The target was an Hsp20/alpha crystallin family protein from a Deltaproteobacteria bacterium.

Target sequence: MAEERKRVVVPMVNMMHDDGDTGLRIEVDLAGASKDSIELDMGTAGFCVRAEADSFRYESCFMLAHEVKPQEAKARFESGLLTVTVPFRESIHGHKVSIQ

Starting binder sequence: MEELRMMMKEILESAKNPEEFKQDVEMLRRFVESLRNTGQISDDDYREFMEMLDQMARQYENQ

In silico complex, binder last:
């Protein structure tokens, strides 16, 4: 039995800060993938995504510029787009101002 | 691949609690698996990286 493995495609990824700079929004283009095949593994400084389509598969890992709280990540897949939101690990800190 | 080894060590050393450590280890295992699966590292490198991750996880749990 001769089988060729599915070709690996690196998905396009777009990352942006949310409106309050409190977290990261990640958009992963997984066009053609089945929802049930999607695997997202988030760490504090990176994530890996895998997904299966009919004749190819997505597989890639990406490093993040700021640390996040992976346990608070949320993901939605709709119309071929995986959207992930995840808060930054460090909150925005107020500072104590000593004014008399 | 020495730069990669150092990056993985730095990620695991920066974890602030056991939950972060566990999530980082799992992400890094997937990362190493993906490098092997896409031909970016050899099978020997794969085994070395996975053993390093296993060792760091054991050391963390035995603290």
């Amino acid at each position: 039995m001769a089988e060729e493995r599915k070709r690996v495609v690196v998905p396009m990824v777009n990352m942006m800060h949310d409106d309050g700079d409190t977290g990261l929004r990640i958009e992963v283009d997984l066009a053609g993938a089945s929802k049930d095949s999607i695997e997202l593994d988030m760490g504090t400084a990176g994530f890996c995504v895998r997904a299966e389509a009919d004749s190819f598969r997505y597989e890639s890992c990406f490093m993040l510029a700021h640390e996040v709280k992976p346990q608070e990540a949320k993901a939605r897949f709709e119309s071929g787009l995986l959207t992930v939101t995840v808060p930054f690990r460090e909150s925005i800190h107020g500072h104590k101002v000593s004014i008399q | 691949m020495e730069e990669l080894r150092m990056m993985m060590k730095e990620i695991l050393e920066s974890a602030k609690n056991p939950e972060e450590f566990k999530q980082d280890v799992e992400m890094l295992r997937r990362f190493v698996e993906s490098l092997r699966n896409t031909g970016q590292i050899s099978d020997d490198d794969y085994r070395e990286f996975m053993e390093m991750l296993d060792q760091m996880a054991r050391q963390y749990e035995n603290q």

All structures and changes in binding described here were predicted by computation, and none was confirmed by measurement.

The first candidate made two mutations in the binder's second helix, E26R and M27F. E26 had no steady contact with the target, while M27 lay against target M42, G43, G46, F47 and C48. With the pair introduced, predicted binding improved greatly, and this became the running best. R26 formed a salt bridge with target D41, and F27 covered the same patch as the methionine, apart from M42. A positive charge suits a nearby aspartate, and a flat ring can lie close against glycines, but the two effects were not separated here.

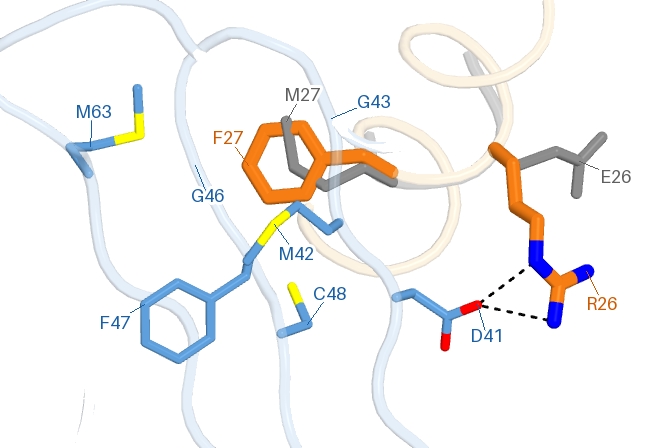
M27F and E26R near target D41, G43, G46, F47 and C48, with old side chains in gray, new ones in orange and target residues in blue. Here and below, any dashes link polar atoms that lie close in one sampled model; the text goes by what most predictions agree on, which may be fewer bonds.

The next candidate combined F27A with E33K, replacing the ring on that patch and a glutamate that formed a salt bridge with target R50. This variant was thought to leave the binder less able to bind. The binder adopted a different pose, with A27 against target V10 and M12 and K33 making no steady contact. Lost bulk and a reversed charge could each have unsettled the original arrangement.

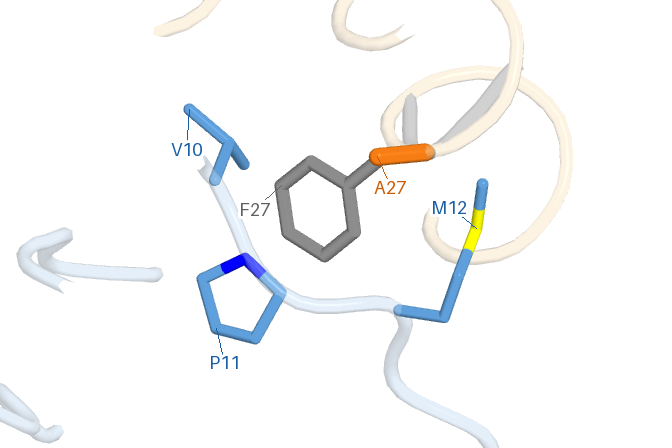
F27A with target V10, P11 and M12, the old binder laid onto the new pose.

N37D changed a second-helix asparagine that hydrogen-bonded to target E59. The mutation was predicted to be about neutral for binding. D37 lost the hydrogen bond and put a negative charge near E59, apparently at little cost, so this contact probably contributed little.

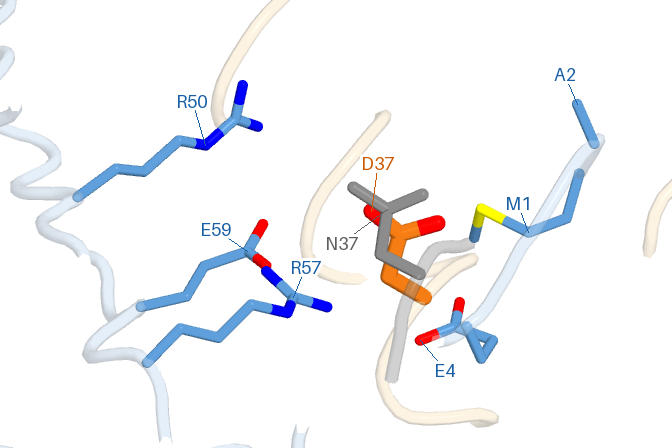
N37D with target R50, R57 and E59.

K16R altered a lysine in the loop between the binder's first two helices, where it rested on target R89. Computed affinity stayed roughly level with the running best. R16 still leaned on R89 and formed a salt bridge with target E90, but repulsion between the two arginines may have offset that attraction.

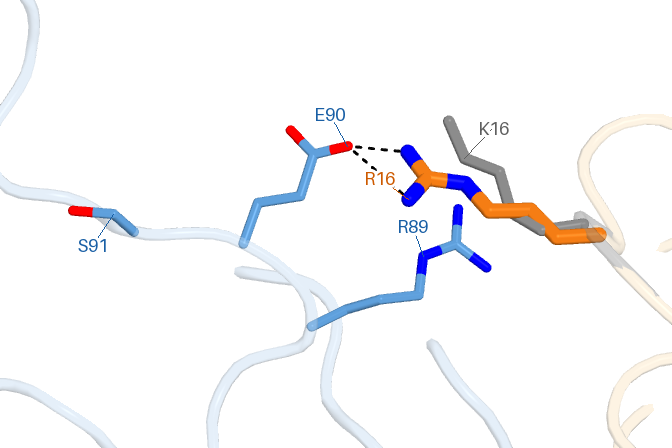
K16R with target R89, E90 and S91.

S14G and F27M came together. S14, in the first helix, only grazed target E67 and R89, while F27 covered target G43, G46, F47 and C48. The prediction showed no real change from the running best. G14 just brushed R89 and M27 covered the same four residues, although binder S34 lost its hydrogen bond to target R50. Methionine seemed an adequate substitute for the ring, which hinted that R26 mattered to the earlier gain.

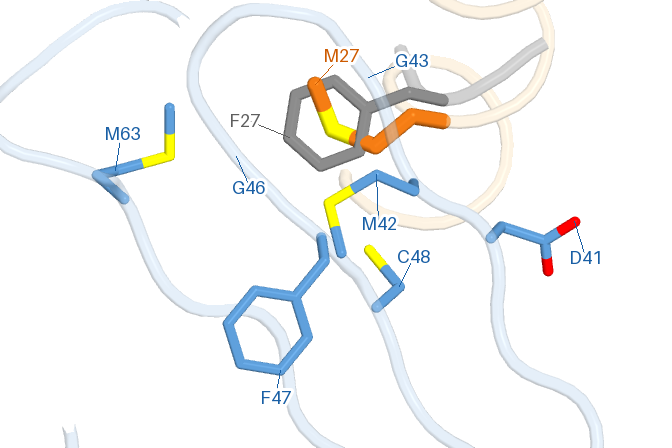
F27M with target G43, G46, F47 and C48.

E33F put an aromatic ring in place of the glutamate paired with target R50. The modelled result was a large loss of binding. F33 hardly reached target R50 or E59, and nearby hydrogen bonds disappeared, from the backbone of binder R30 to R50 and from binder S34 to R50 and E59. The glutamate may have held R50 in position for this polar network, which an uncharged ring could not do.

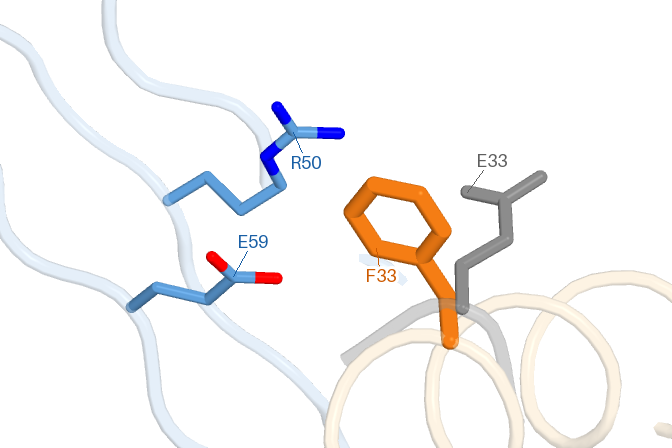
E33F with target R50 and E59.

Another candidate paired E19R with D24E in the second helix. E19 made only glancing contact with target Q71, whereas D24 packed against target T44 and hydrogen-bonded to both its side chain and its backbone. With these mutations, predicted binding weakened sharply. R19 found no steady partner, and E24 still touched T44 but made neither hydrogen bond. Other contacts shifted too, with binder E20 leaving T44 and binder Q23 leaving target P70. Glutamate's extra carbon plausibly spoiled a close fit, though E19R may have contributed.

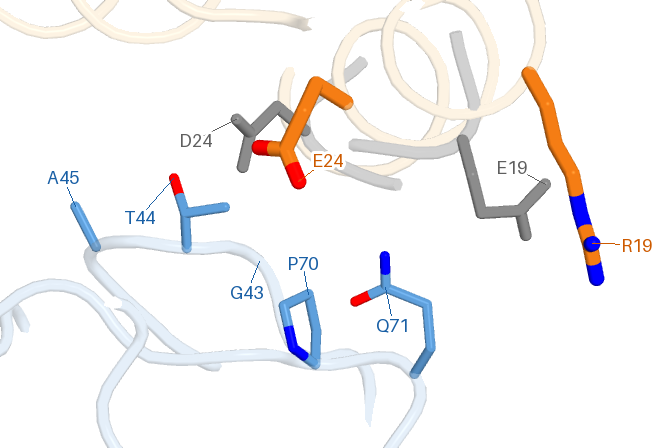
D24E and E19R with target G43, T44, A45, P70 and Q71.

R30E reversed the charge of a well-connected binder residue. R30 formed salt bridges with target E39 and D41, lay against D41, C48 and R50, and made a backbone hydrogen bond to R50. The variant was expected to be far less able to bind. E30 gained a salt bridge with R50, but it lost both original ones and sat close to the like charge of D41. Binder S34 also let go of target R50 and E59. Pairing with the two acids evidently mattered more than pairing with the arginine.

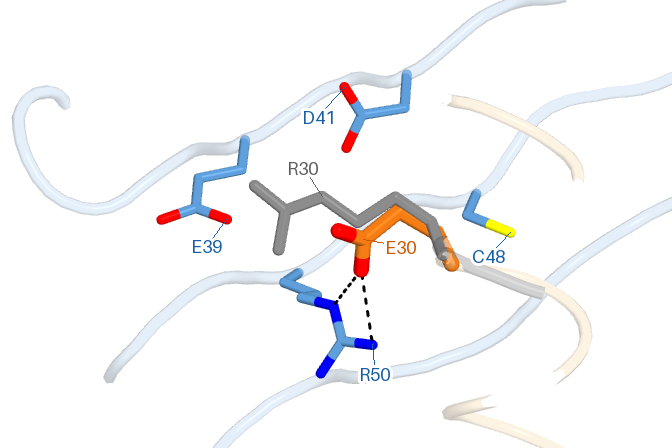
R30E with target E39, D41, C48 and R50.

F27V placed a short, branched side chain where the ring had covered target G43, G46, F47 and C48. It was predicted to be strongly detrimental. V27 touched target D41, M42 and G43 instead, and binder Q23 shifted from target P70 and Q71 to the backbone of M42. Since methionine had been tolerated, the likely problem was that valine could not reach across the patch.

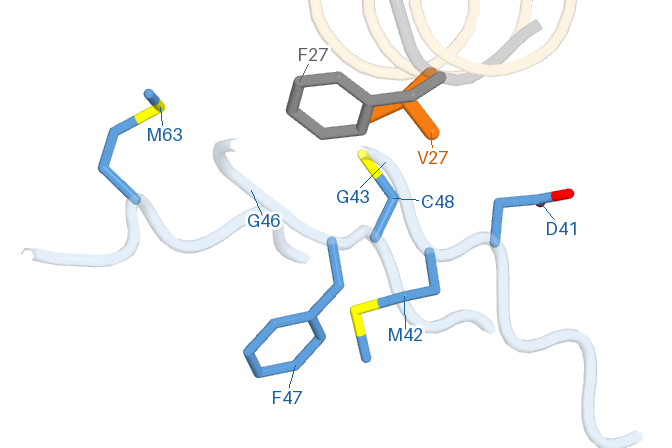
F27V with target D41, M42, G43, G46, F47 and C48.

R30P replaced the arginine that bridged target E39 and D41 with proline. Computed affinity fell relative to the running best. P30 still touched target D41 and C48 but could form no salt bridges, and binder S34 again lost its hold on R50 and E59. Proline can also strain a helix. The loss was nevertheless smaller than with glutamate, perhaps because proline brought no negative charge near D41.

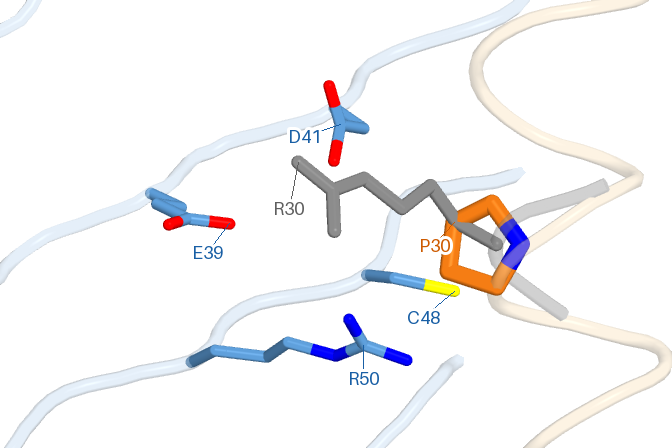
R30P with target E39, D41, C48 and R50.

Q23E and N37W were tried together in the second helix. Q23 rested on target P70 and Q71, and N37 hydrogen-bonded to target E59. The prediction was a major regression from the running best. E23 had no steady contact, while W37 lay against target R57 and E59. Binder F27 and F31 picked up contacts, but binder E20 and D24 no longer packed against target T44, and D24 lost its bond to that residue's backbone. Either the new charge or the bulky ring might have pulled the helix away from the T44 loop.

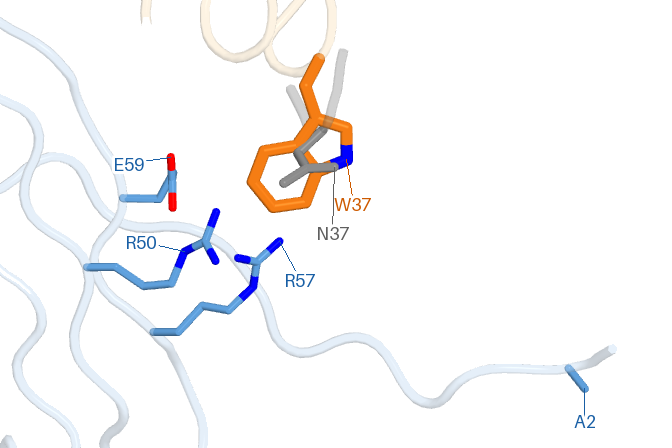
N37W with target R50, R57 and E59.

K16R returned alongside D24Q, changing the lysine on target R89 and the aspartate bonded to target T44. Modelled binding showed a large loss. R16 again paired with target E90, while Q24 kept both hydrogen bonds to T44 and also touched G43, so the contacts did not explain the result. Because K16R alone had been neutral, D24Q was the likelier cause, perhaps through its added length or missing charge.

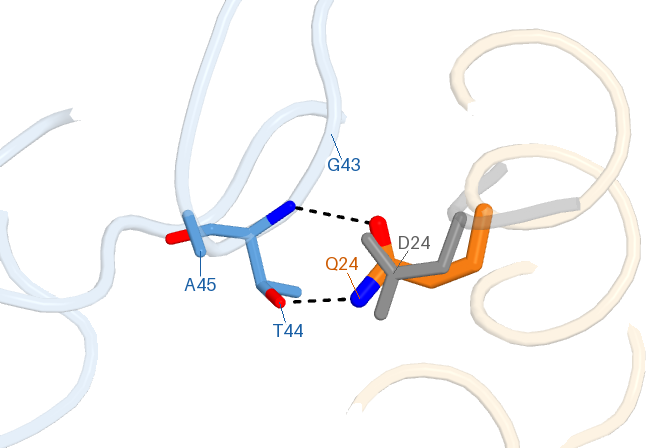
D24Q with target G43, T44 and A45.

Q23A shortened the glutamine that lay on target P70 and Q71. Predicted binding improved, and the mutation was carried forward into a new running best. A23 kept only the P70 contact, while binder R26 now packed against target D41 in addition to its salt bridge. A small, helix-favoring side chain suits a nonpolar proline and may have let the helix settle closer.

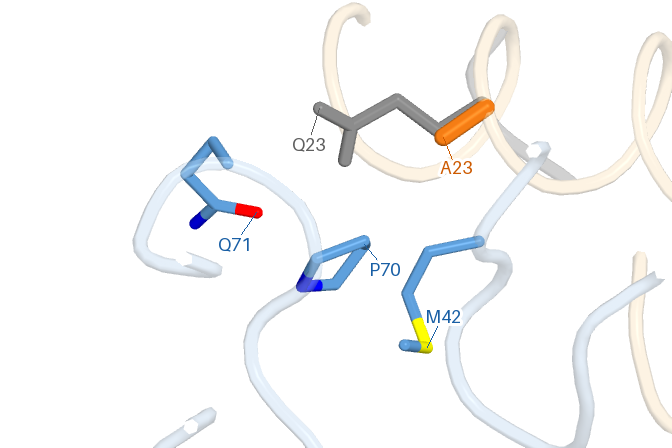
Q23A with target M42, P70 and Q71.

E20W replaced a second-helix glutamate that touched target T44 and formed a salt bridge with target R89. The variant was thought to leave the binder less able to bind than the new running best. W20 lay against T44, P70 and R89, but the broader contact apparently did not repay the lost charge pair.

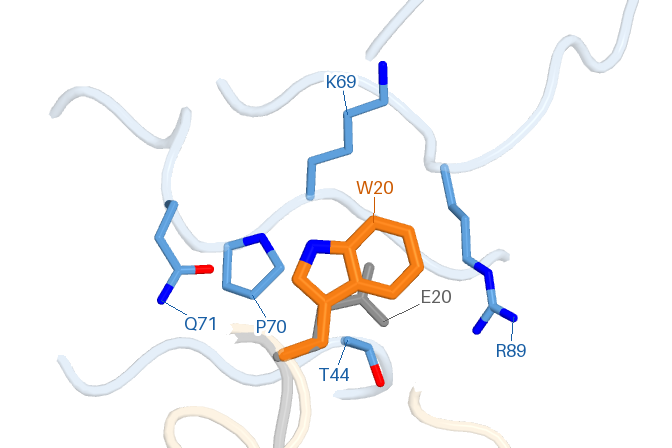
E20W with target T44, P70 and R89.

A15S added a hydroxyl to a binder loop residue with no steady target contact. It was predicted to be essentially neutral. S15 found no partner either, as might be expected of a small change away from the target's surface.

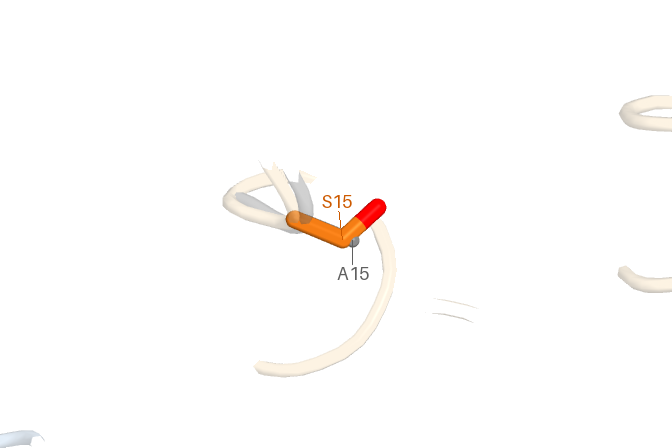
A15S, with no target residue close enough to be drawn.

E33A trimmed the glutamate paired with target R50 to a methyl group. Computed affinity dropped. A33 scarcely reached R50, and binder S34 lost its hydrogen bond to target E59. Both alanine and phenylalanine had now done worse here, pointing to the acid itself as the useful feature.

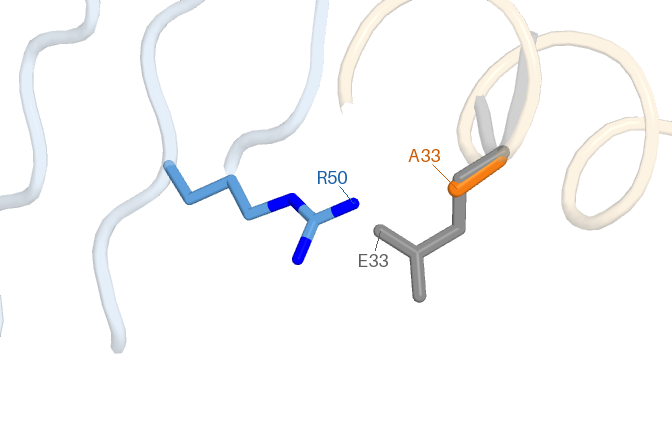
E33A with target R50.

R26E and F27N changed two neighbors at once. R26 was paired with target D41, and F27 covered target G43, G46, F47, C48 and, in this running best, M63. The prediction was a steep regression. The binder took a different pose in which neither new residue made steady contact. An acid would be expected to repel D41 and a short polar amide to suit the nonpolar patch poorly, though their shares of the loss were unknown.

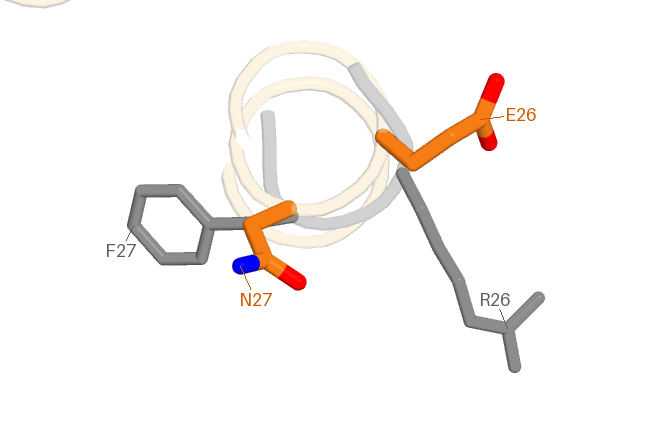
F27N and R26E, with the old binder laid onto the new pose and no target residue close enough to be drawn.

F27N was also combined with N37R, replacing the same ring and the asparagine bonded to target E59. The modelled outcome was a large loss relative to the running best. No reliable pose emerged, so the new contacts could not be read. Both candidates carrying N27 had fared badly, which cast suspicion on it without clearing N37R.

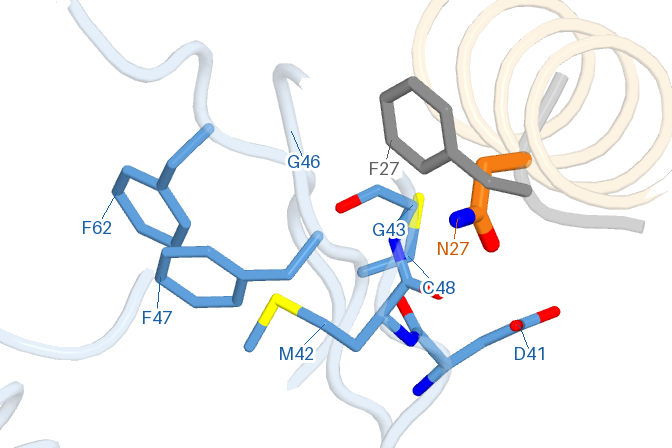
F27N with target G43, G46, F47 and C48.

E19L and E20L swapped two adjacent binder glutamates for leucines. E19 skimmed target Q71, and E20 touched target T44 and paired with R89. With both introduced, predicted binding weakened. L19 lay against Q71 and L20 against T44, P70 and R89, but the salt bridge was gone and binder K16 no longer rested on R89. This echoed E20W, although E19L could have played a part.

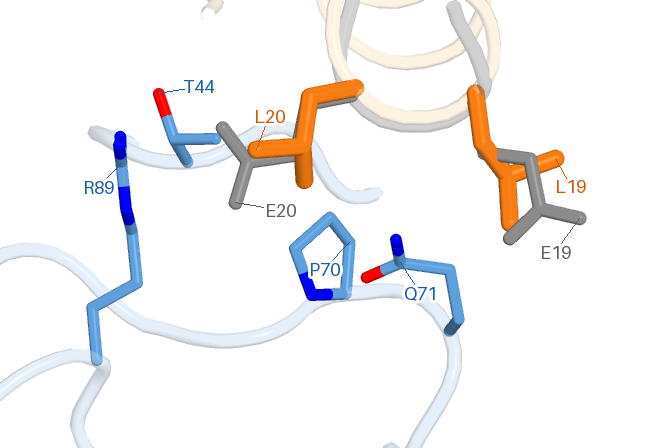
E20L and E19L with target T44, P70, Q71 and R89.

The best design overall carried Q23A, E26R and M27F. It was predicted to bind far better than the starting binder, with a confidently modelled interface.

Final binder sequence: MEELRMMMKEILESAKNPEEFKADVRFLRRFVESLRNTGQISDDDYREFMEMLDQMARQYENQ

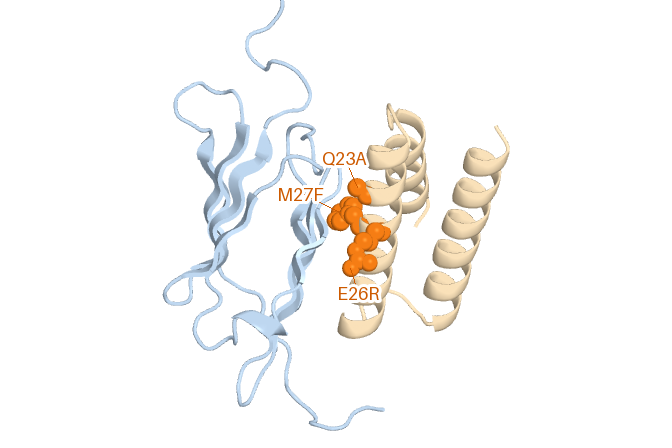
The whole final complex, with the target in pale blue, the binder in pale orange and side chains that differ from the start as orange spheres.

For this target, the predictions favored an interface carried mainly by the binder's second helix. Position 27 needed a long nonpolar side chain, phenylalanine or methionine, over target G43, G46, F47 and C48. Around it, the favored residues matched the target's charges: arginines at 26 and 30 facing the D41 and E39 patch, glutamate at 33 facing R50, and glutamate at 20 facing R89. Aspartate at 24 suited the target's T44 loop, and alanine at 23 suited P70. Binder positions 14, 15, 16 and 37 tolerated modest changes.

The predictions argued against an acid or proline at 30, a short side chain at 27, and trading the salt bridges at 20 or 33 for nonpolar contact. Longer residues at 24, and acids at 23 or 26, also looked unfavorable, though these were tested only alongside other mutations.